User: A loop phenylalanine lies among arginine-bearing strands at a site on large ribosomal subunit protein uL24 from Chlorobaculum tepidum. What does a 94-residue minibinder need to fit there?

Target sequence: MKTGIKKVKLHVRKNDEVTVIAGNDKGKSGKVLKVFPQKGRVIVEGVNIRKRHMRPTQGMPQGAIIEREFPIHVSNVKKS

Starting binder: HFRLRLDHKMAVAMANNEEVYDKAQEKVLGDGPMSKDEETVLSFLFTFQVIVEMFIKKNGRKPSVKEIKKIFDDLVALDPDIYEESKEIVDRMN

This is the structural model for those sequences.
Amino acid sequence: MKTGIKKVKLHVRKNDEVTVIAGNDKGKSGKVLKVFPQKGRVIVEGVNIRKRHMRPTQGMPQGAIIEREFPIHVSNVKKS
Amino acid sequence: HFRLRLDHKMAVAMANNEEVYDKAQEKVLGDGPMSKDEETVLSFLFTFQVIVEMFIKKNGRKPSVKEIKKIFDDLVALDPDIYEESKEIVDRMN
């Protein structure tokens, strides 16, 4: 009952333009799509994209490679 | 007290409320580097999200409750082993 959810303020917000300053995506820029303040993570458009191969099914006749940006640590980004 | 479950009820909630999607993703994230367990569950959640988004784009409307359940069931059927693994991981997170 005493579990407080602390608001953590990060240096970036949803829709900010940021540049990746460390890691495998260093030098890439993109818009912040989502922020997880309690975990210090962000999702940045075009950054840390993971792929899943989906075979065709009745519900998904196209089959496809599903791509989605995965979270990165906010310390790896800087406001542009 | 958010409790994540990979079932029809959660699928409907996530498809109808972006905040529920956000909470589910936040629940899965740990404090350190991305673990295999976290990646597995996030991949399932992101795939579900993409399929719902594709539905809306193609149909110009949100899926009904029955359509959301079908999307979820189709995703589970695509790789039942990954679903069972994801479910076990999520149960441990709660």
């Amino acid at each position: 009952m005493k579990t407080g959810i602390k608001k953590v303020k990060l240096h970036v917000r949803k829709n900010d333009e940021v540049t990746v300053i460390a890691g495998n995506d260093k030098g890439k820029s993109g818009k912040v799509l989502k922020v997880f303040p309690q975990k210090g993570r962000v999702i940045v458009e075009g950054v840390n994209i993971r792929k899943r191969h989906m075979r065709p099914t009745q519900g998904m006749p196209q089959g496809a490679i599903i791509e989605r940006e995965f979270p990165i640590h906010v310390s790896n980004v800087k406001k542009s | 007290h958010f409790r994540l479950r990979l079932d029809h009820k959660m699928a409907v909630a996530m498809a109808n409320n972006e905040e529920v999607y956000d909470k589910a993703q936040e629940k899965v994230l740990g404090d350190g580097p991305m673990s295999k367990d976290e990646e597995t569950v996030l991949s399932f959640l992101f795939t579900f999200q993409v399929i719902v988004e594709m539905f809306i784009k193609k149909n110009g409307r949100k899926p009904s409750v029955k359509e959301i359940k079908k999307i979820f069931d189709d995703l589970v059927a695509l790789d039942p082993d990954i679903y069972e693994e994801s479910k076990e991981i999520v149960d441990r997170m709660n």

Model: We can compare swaps in the binder, judging each design against the template, meaning the best design so far. All structures and effects on binding here are computed from a model's assessment of the interface, and none is measured.

User: In a binder loop, G32 hydrogen-bonds through its backbone to target R41. What does G32S do?

Model: The swap is predicted to be harmless, with no real gain, so the template stays. Serine trades that bond for contact with target H73, and binder K70 gains a hydrogen bond to target Q58.

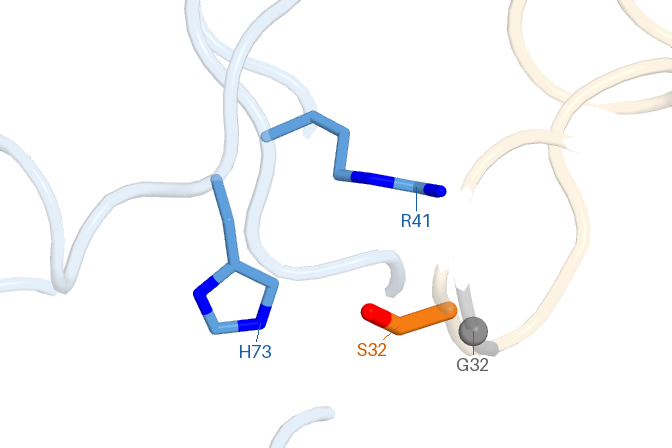
G32S near target R41 and H73, with the old side chain gray, the new one orange and target residues blue. Dashes in these pictures mark polar contacts in a single prediction; the description keeps to bonds found in a majority of the models.

User: Binder loop residue L29 nestles among target F36, K39, R41 and P71, with a backbone hydrogen bond to K39. How about L29W?

Model: It comes out behind in the prediction. The binder cannot be placed reliably, so its new contacts are unknown. Tryptophan may be too bulky for the niche leucine fills.

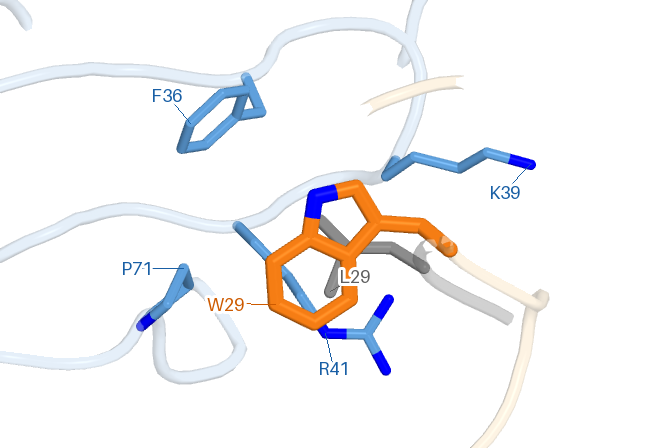
L29W with target F36, K39, R41 and P71.

User: In the same loop, G30 grazes target K39 and R41, while M34 rests on target F70. What about G30W with M34I?

Model: Predicted affinity is lower, and no dependable pose emerges. Losing glycine's flexibility or methionine's reach could disturb the loop, but the two effects cannot be separated.

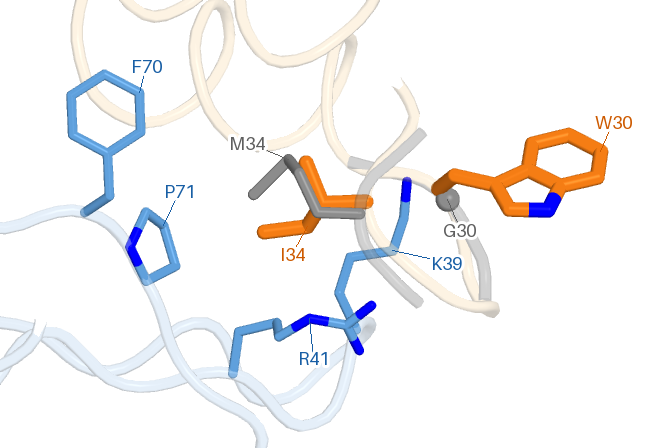
M34I and G30W with target K39, R41, F70 and P71.

User: Back at G32 and its backbone bond to target R41, what does G32E give?

Model: The predicted effect is neutral. Glutamate forms a salt bridge with target R41 and touches target H73, hydrogen-bonding to its backbone. The cost of taking a flexible, charged side chain out of water may offset these contacts. Glycine stays.

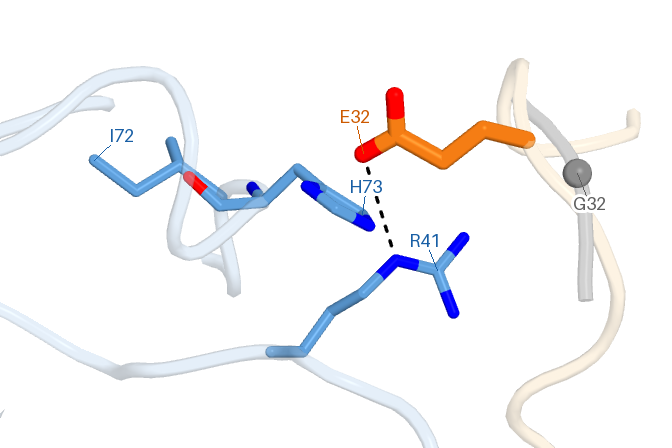
G32E beside target R41, I72 and H73.

User: Binder K27, in helix 2, only brushes target K39, as loop residue D79 does target R52. How do K27I and D79S fare together?

Model: The design comes out far behind in the prediction, without a trustworthy pose. Such faint original contacts do not explain the drop. Both swaps remove a charge, which might matter to the binder's own structure.

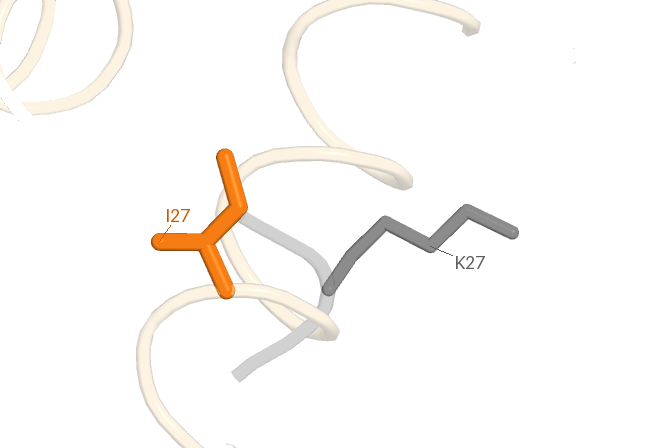
K27I overlaid on the template's pose, with no target residue near enough to draw.

User: Q25, in binder helix 2, lies against target F36. What happens with Q25V?

Model: Predicted affinity is higher, and this design becomes the template. Valine meets the same ring, and its compact hydrocarbon surface probably suits an aromatic partner better than a polar amide does.

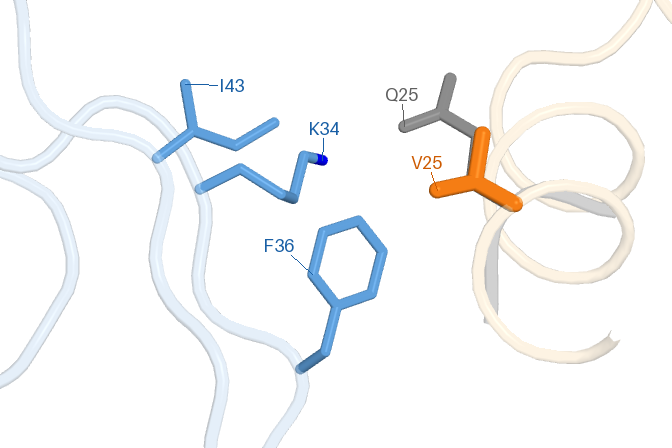
Q25V with target K34, F36 and I43.

User: Binder M34 contacts target F70, and T47 in helix 3 now touches target R52 and M54. What about M34I with T47F?

Model: The pair is predicted to be harmful. Isoleucine shifts to target P71, phenylalanine spreads across target R50, K51, R52, I66, E67 and F70, and the binder's own M54 reaches target I66. A broader footprint need not be a better fit. Both designs containing M34I fall behind, but neither isolates it.

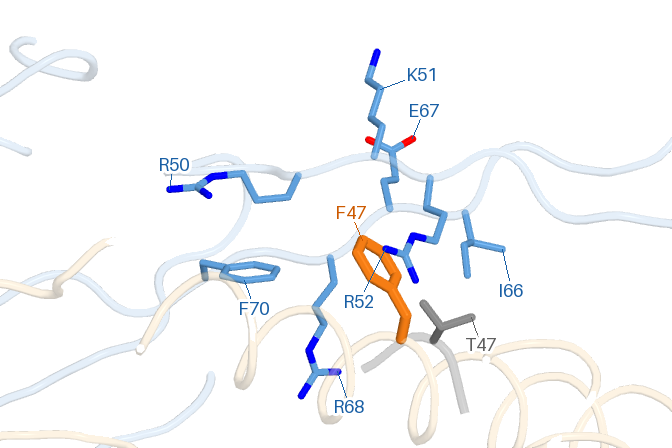
T47F among target R50, K51, R52, I66, E67, R68 and F70.

User: D22, in binder helix 2, sits against target K34 in a salt bridge. How does D22Q do?

Model: The predicted effect is negative. Glutamine leaves the lysine, touching target F36 and hydrogen-bonding to the backbone of target V35. Binder D31 gains a salt bridge to target K39, while binder L29 loses contact with target R41. The lost charge or the rearrangement could be responsible.

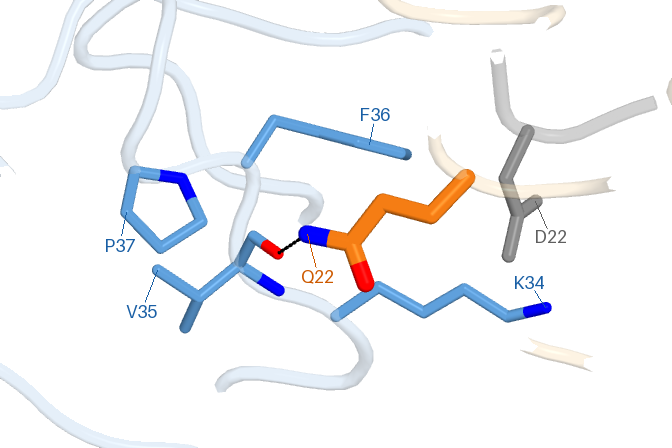
D22Q with target K34, V35, F36 and P37.

User: I51, in binder helix 3, is just within reach of target M54. What does I51L change?

Model: Predicted affinity is about the same, so isoleucine stays. Leucine meets that methionine more fully, and the backbone of binder A77 hydrogen-bonds to target R55. Either hydrophobic shape seems to serve.

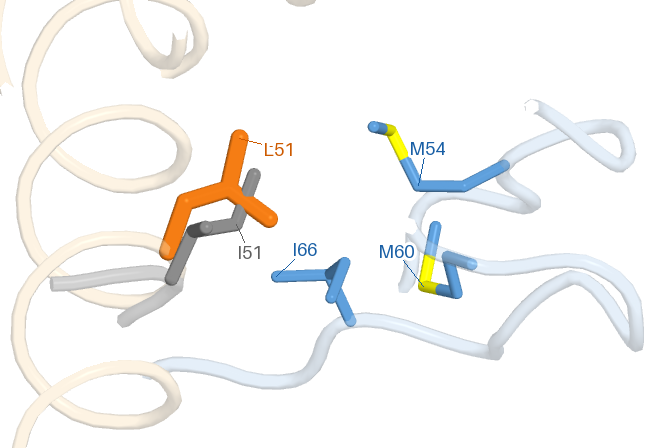
I51L with target M54, M60 and I66.

User: Also in helix 3, F46 leans on target R68, F70 and P71. And F46I?

Model: That design comes out ahead in the prediction and becomes the template, keeping Q25V. Isoleucine holds target R68 and F70 but gives up P71. A smaller hydrophobic side chain may let the helix settle more comfortably against this surface.

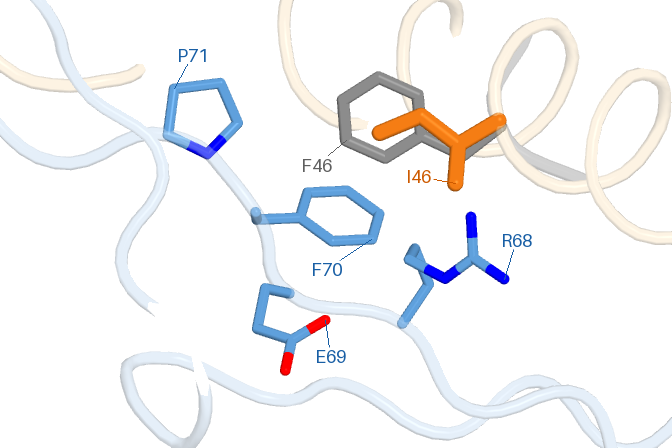
F46I with target R68, E69, F70 and P71.

User: Returning to I51 and its light contact with target M54, what about I51N?

Model: Predicted affinity is far lower. Asparagine still only skims that methionine. Binder L78 loses target T57, while binder M54 gains target M60 and binder A77 forms a backbone bond to target R55. These shifts hardly explain so large a drop. Since leucine is tolerated, this position probably needs hydrophobicity, perhaps to support the binder's fold.

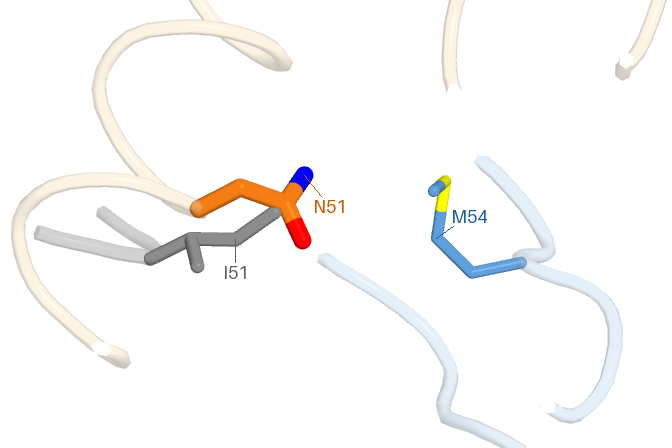
I51N beside target M54.

User: L78, in binder helix 4, touches target M54, T57 and M60 and has a backbone bond to target R55. I82, in helix 5, grazes target R52. What do L78G and I82L do?

Model: Together they are predicted to be helpful, and both join the template. Glycine sheds the side-chain contacts but bonds backbone to backbone with target R55, while L82 settles against target R52. Binder L42 gains target P71, binder K70 hydrogen-bonds to target Q58, and binder E26 exchanges its backbone bond to target K39 for packing contact. Less crowding at 78 or a better fit at 82 could explain the gain.

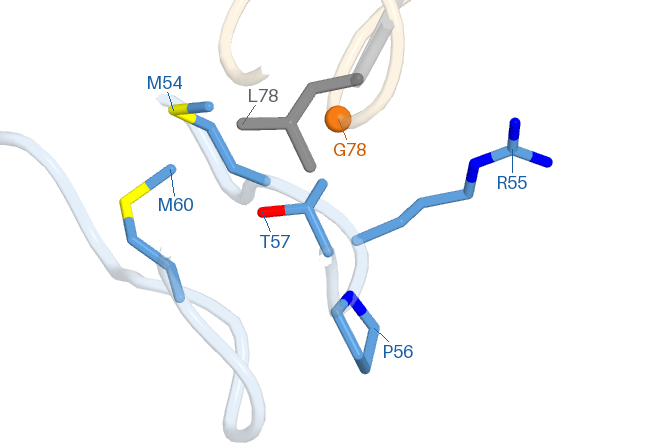
L78G with target M54, R55, P56, T57 and M60.

User: D74, in binder helix 4, touches target T57 and hydrogen-bonds to the backbone of target G59. With binder L82 resting on target R52, how does D74L plus L82V fare?

Model: The predicted effect is strongly negative. L74 touches target G59, but its side chain cannot hydrogen-bond, and the shorter V82 scarcely reaches target R52. Other contacts shift too, with binder L42 losing target P71 and binder K70 losing target Q58. Either swap, or both, may be to blame.

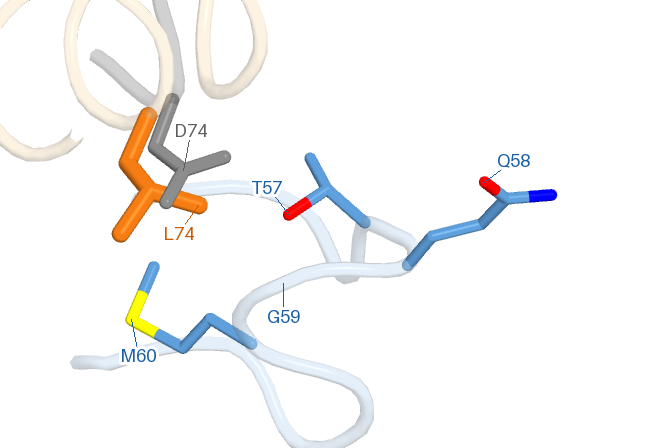
D74L with target T57, Q58, G59 and M60.

User: Binder E26 lies against target K39, and V50 in helix 3 against target I66 and R68. What about E26Y with V50D?

Model: This pair is predicted to be very harmful. Tyrosine contacts target F36, Q38 and K39, and aspartate forms a salt bridge with target R68 but leaves I66. Among other shifts, binder L29 loses target P71 and binder D74 loses target T57. Putting a charge in a hydrophobic contact plausibly costs more than the bridge repays, though tyrosine may contribute.

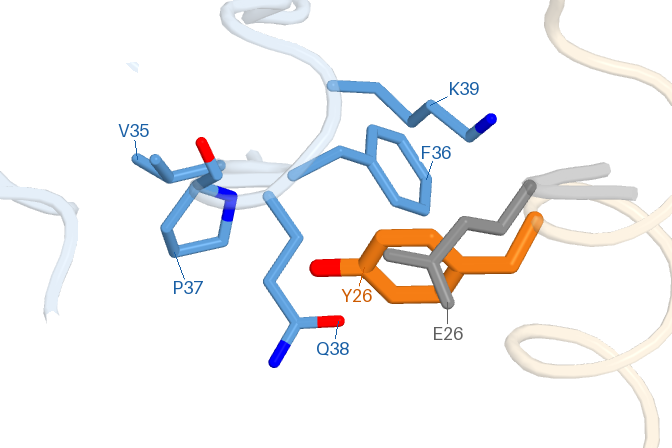
E26Y with target V35, F36, P37, Q38 and K39.

User: Binder D79 now forms a salt bridge with target R52. What does D79E do?

Model: It comes out level in the prediction, and aspartate stays. The bridge survives, suggesting that either acid fits. The binder loses its K70 bond to target Q58, its G78 bond to target R55 and its L75 contact with target M54, at no evident net cost.

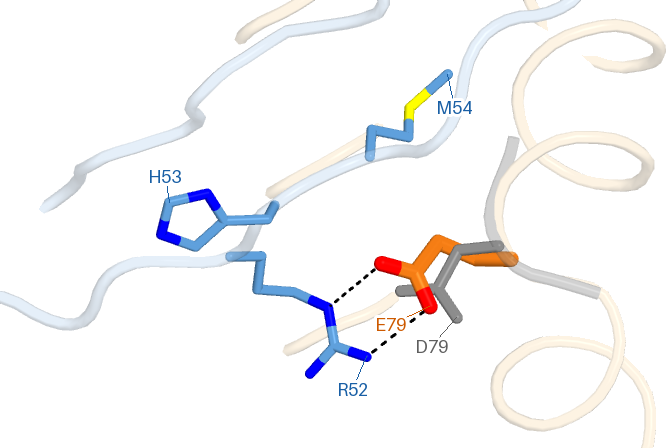
D79E with target R52, H53 and M54.

User: Binder D22 still pairs with target K34. How about D22N?

Model: Predicted affinity hardly moves, leaving the template unchanged. Asparagine stays against the lysine without a salt bridge, while binder E26 gains target F36 and binder E38 bridges to target R41. The charge therefore looks dispensable, and glutamine's extra length is the likelier trouble in D22Q, although that swap sits on an earlier template.

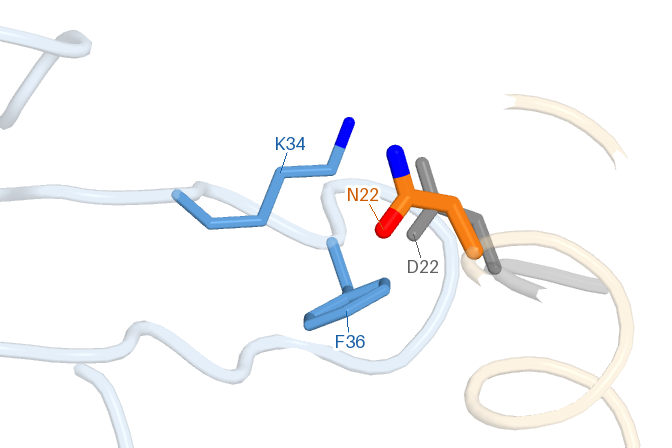
D22N with target K34 and F36.

User: Binder G78 bonds backbone to backbone with target R55. What happens with G78A?

Model: It is predicted to be harmless but no better, so glycine remains. Alanine touches target M54 in place of that bond. Binder P80 loses target R55, and binder E26 returns to a backbone bond with target K39. There seems to be room for a methyl group.

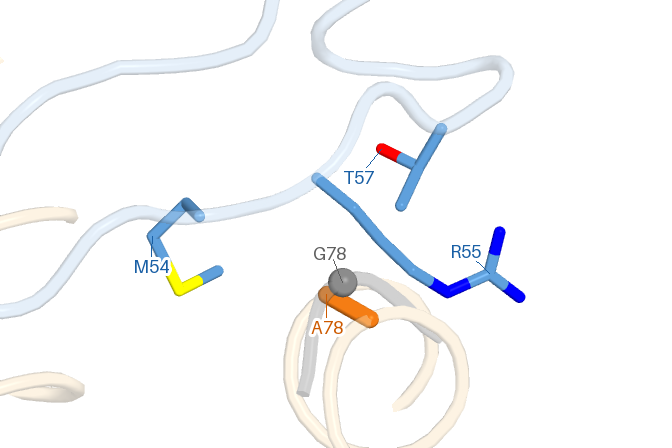
G78A with target M54, R55 and T57.

User: Which design ranks best overall?

Model: The one carrying Q25V, F46I, L78G and I82L. It comes out far ahead of the start in the prediction, with a confidently modelled interface.

Final binder: HFRLRLDHKMAVAMANNEEVYDKAVEKVLGDGPMSKDEETVLSFLITFQVIVEMFIKKNGRKPSVKEIKKIFDDLVAGDPDLYEESKEIVDRMN

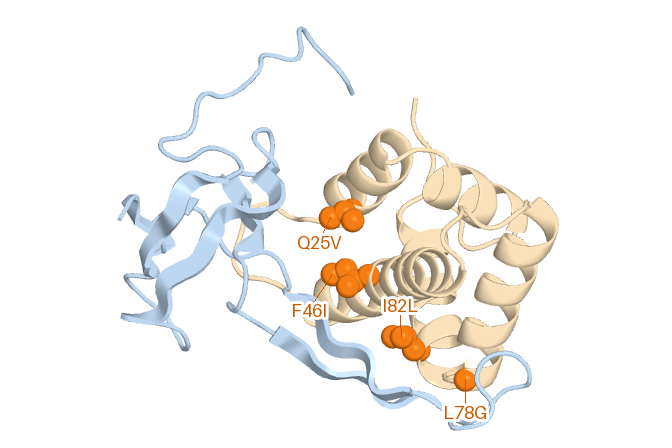
The whole final complex, with the target pale blue, the binder pale orange and side chains that differ from the start as orange spheres.

User: What does this target want from a binder?

Model: The predictions favor modestly sized hydrophobic side chains: binder V25 on target F36, L29 among target F36, K39, R41 and P71, L42 and I46 around target F70, and V50 against target I66 and R68. Binder position 51, by target M54, takes isoleucine or leucine. A small residue at 78 is favored in combination with leucine at 82, which meets target R52.

Around these, binder acids pair with the target's positive charges: E18 and D22 with target K34, E39 with target R50, E53 with target R68, and D79 with target R52. Binder D74 hydrogen-bonds to the target's loop at G59. Asparagine also serves at binder position 22 and glutamate at 79, while 32 accepts glycine, serine or glutamate.

The predictions disfavor tryptophan at binder position 29, asparagine at 51 and glutamine at 22, and they prefer isoleucine to phenylalanine at 46. Aromatics at 26, 30 or 47, isoleucine at 34, aspartate at 50, valine at 82 and loss of charge at 27, 74 or 79 are suspect, though only on the evidence of paired swaps. Side-chain size and polarity appear to matter more here than simply adding contacts.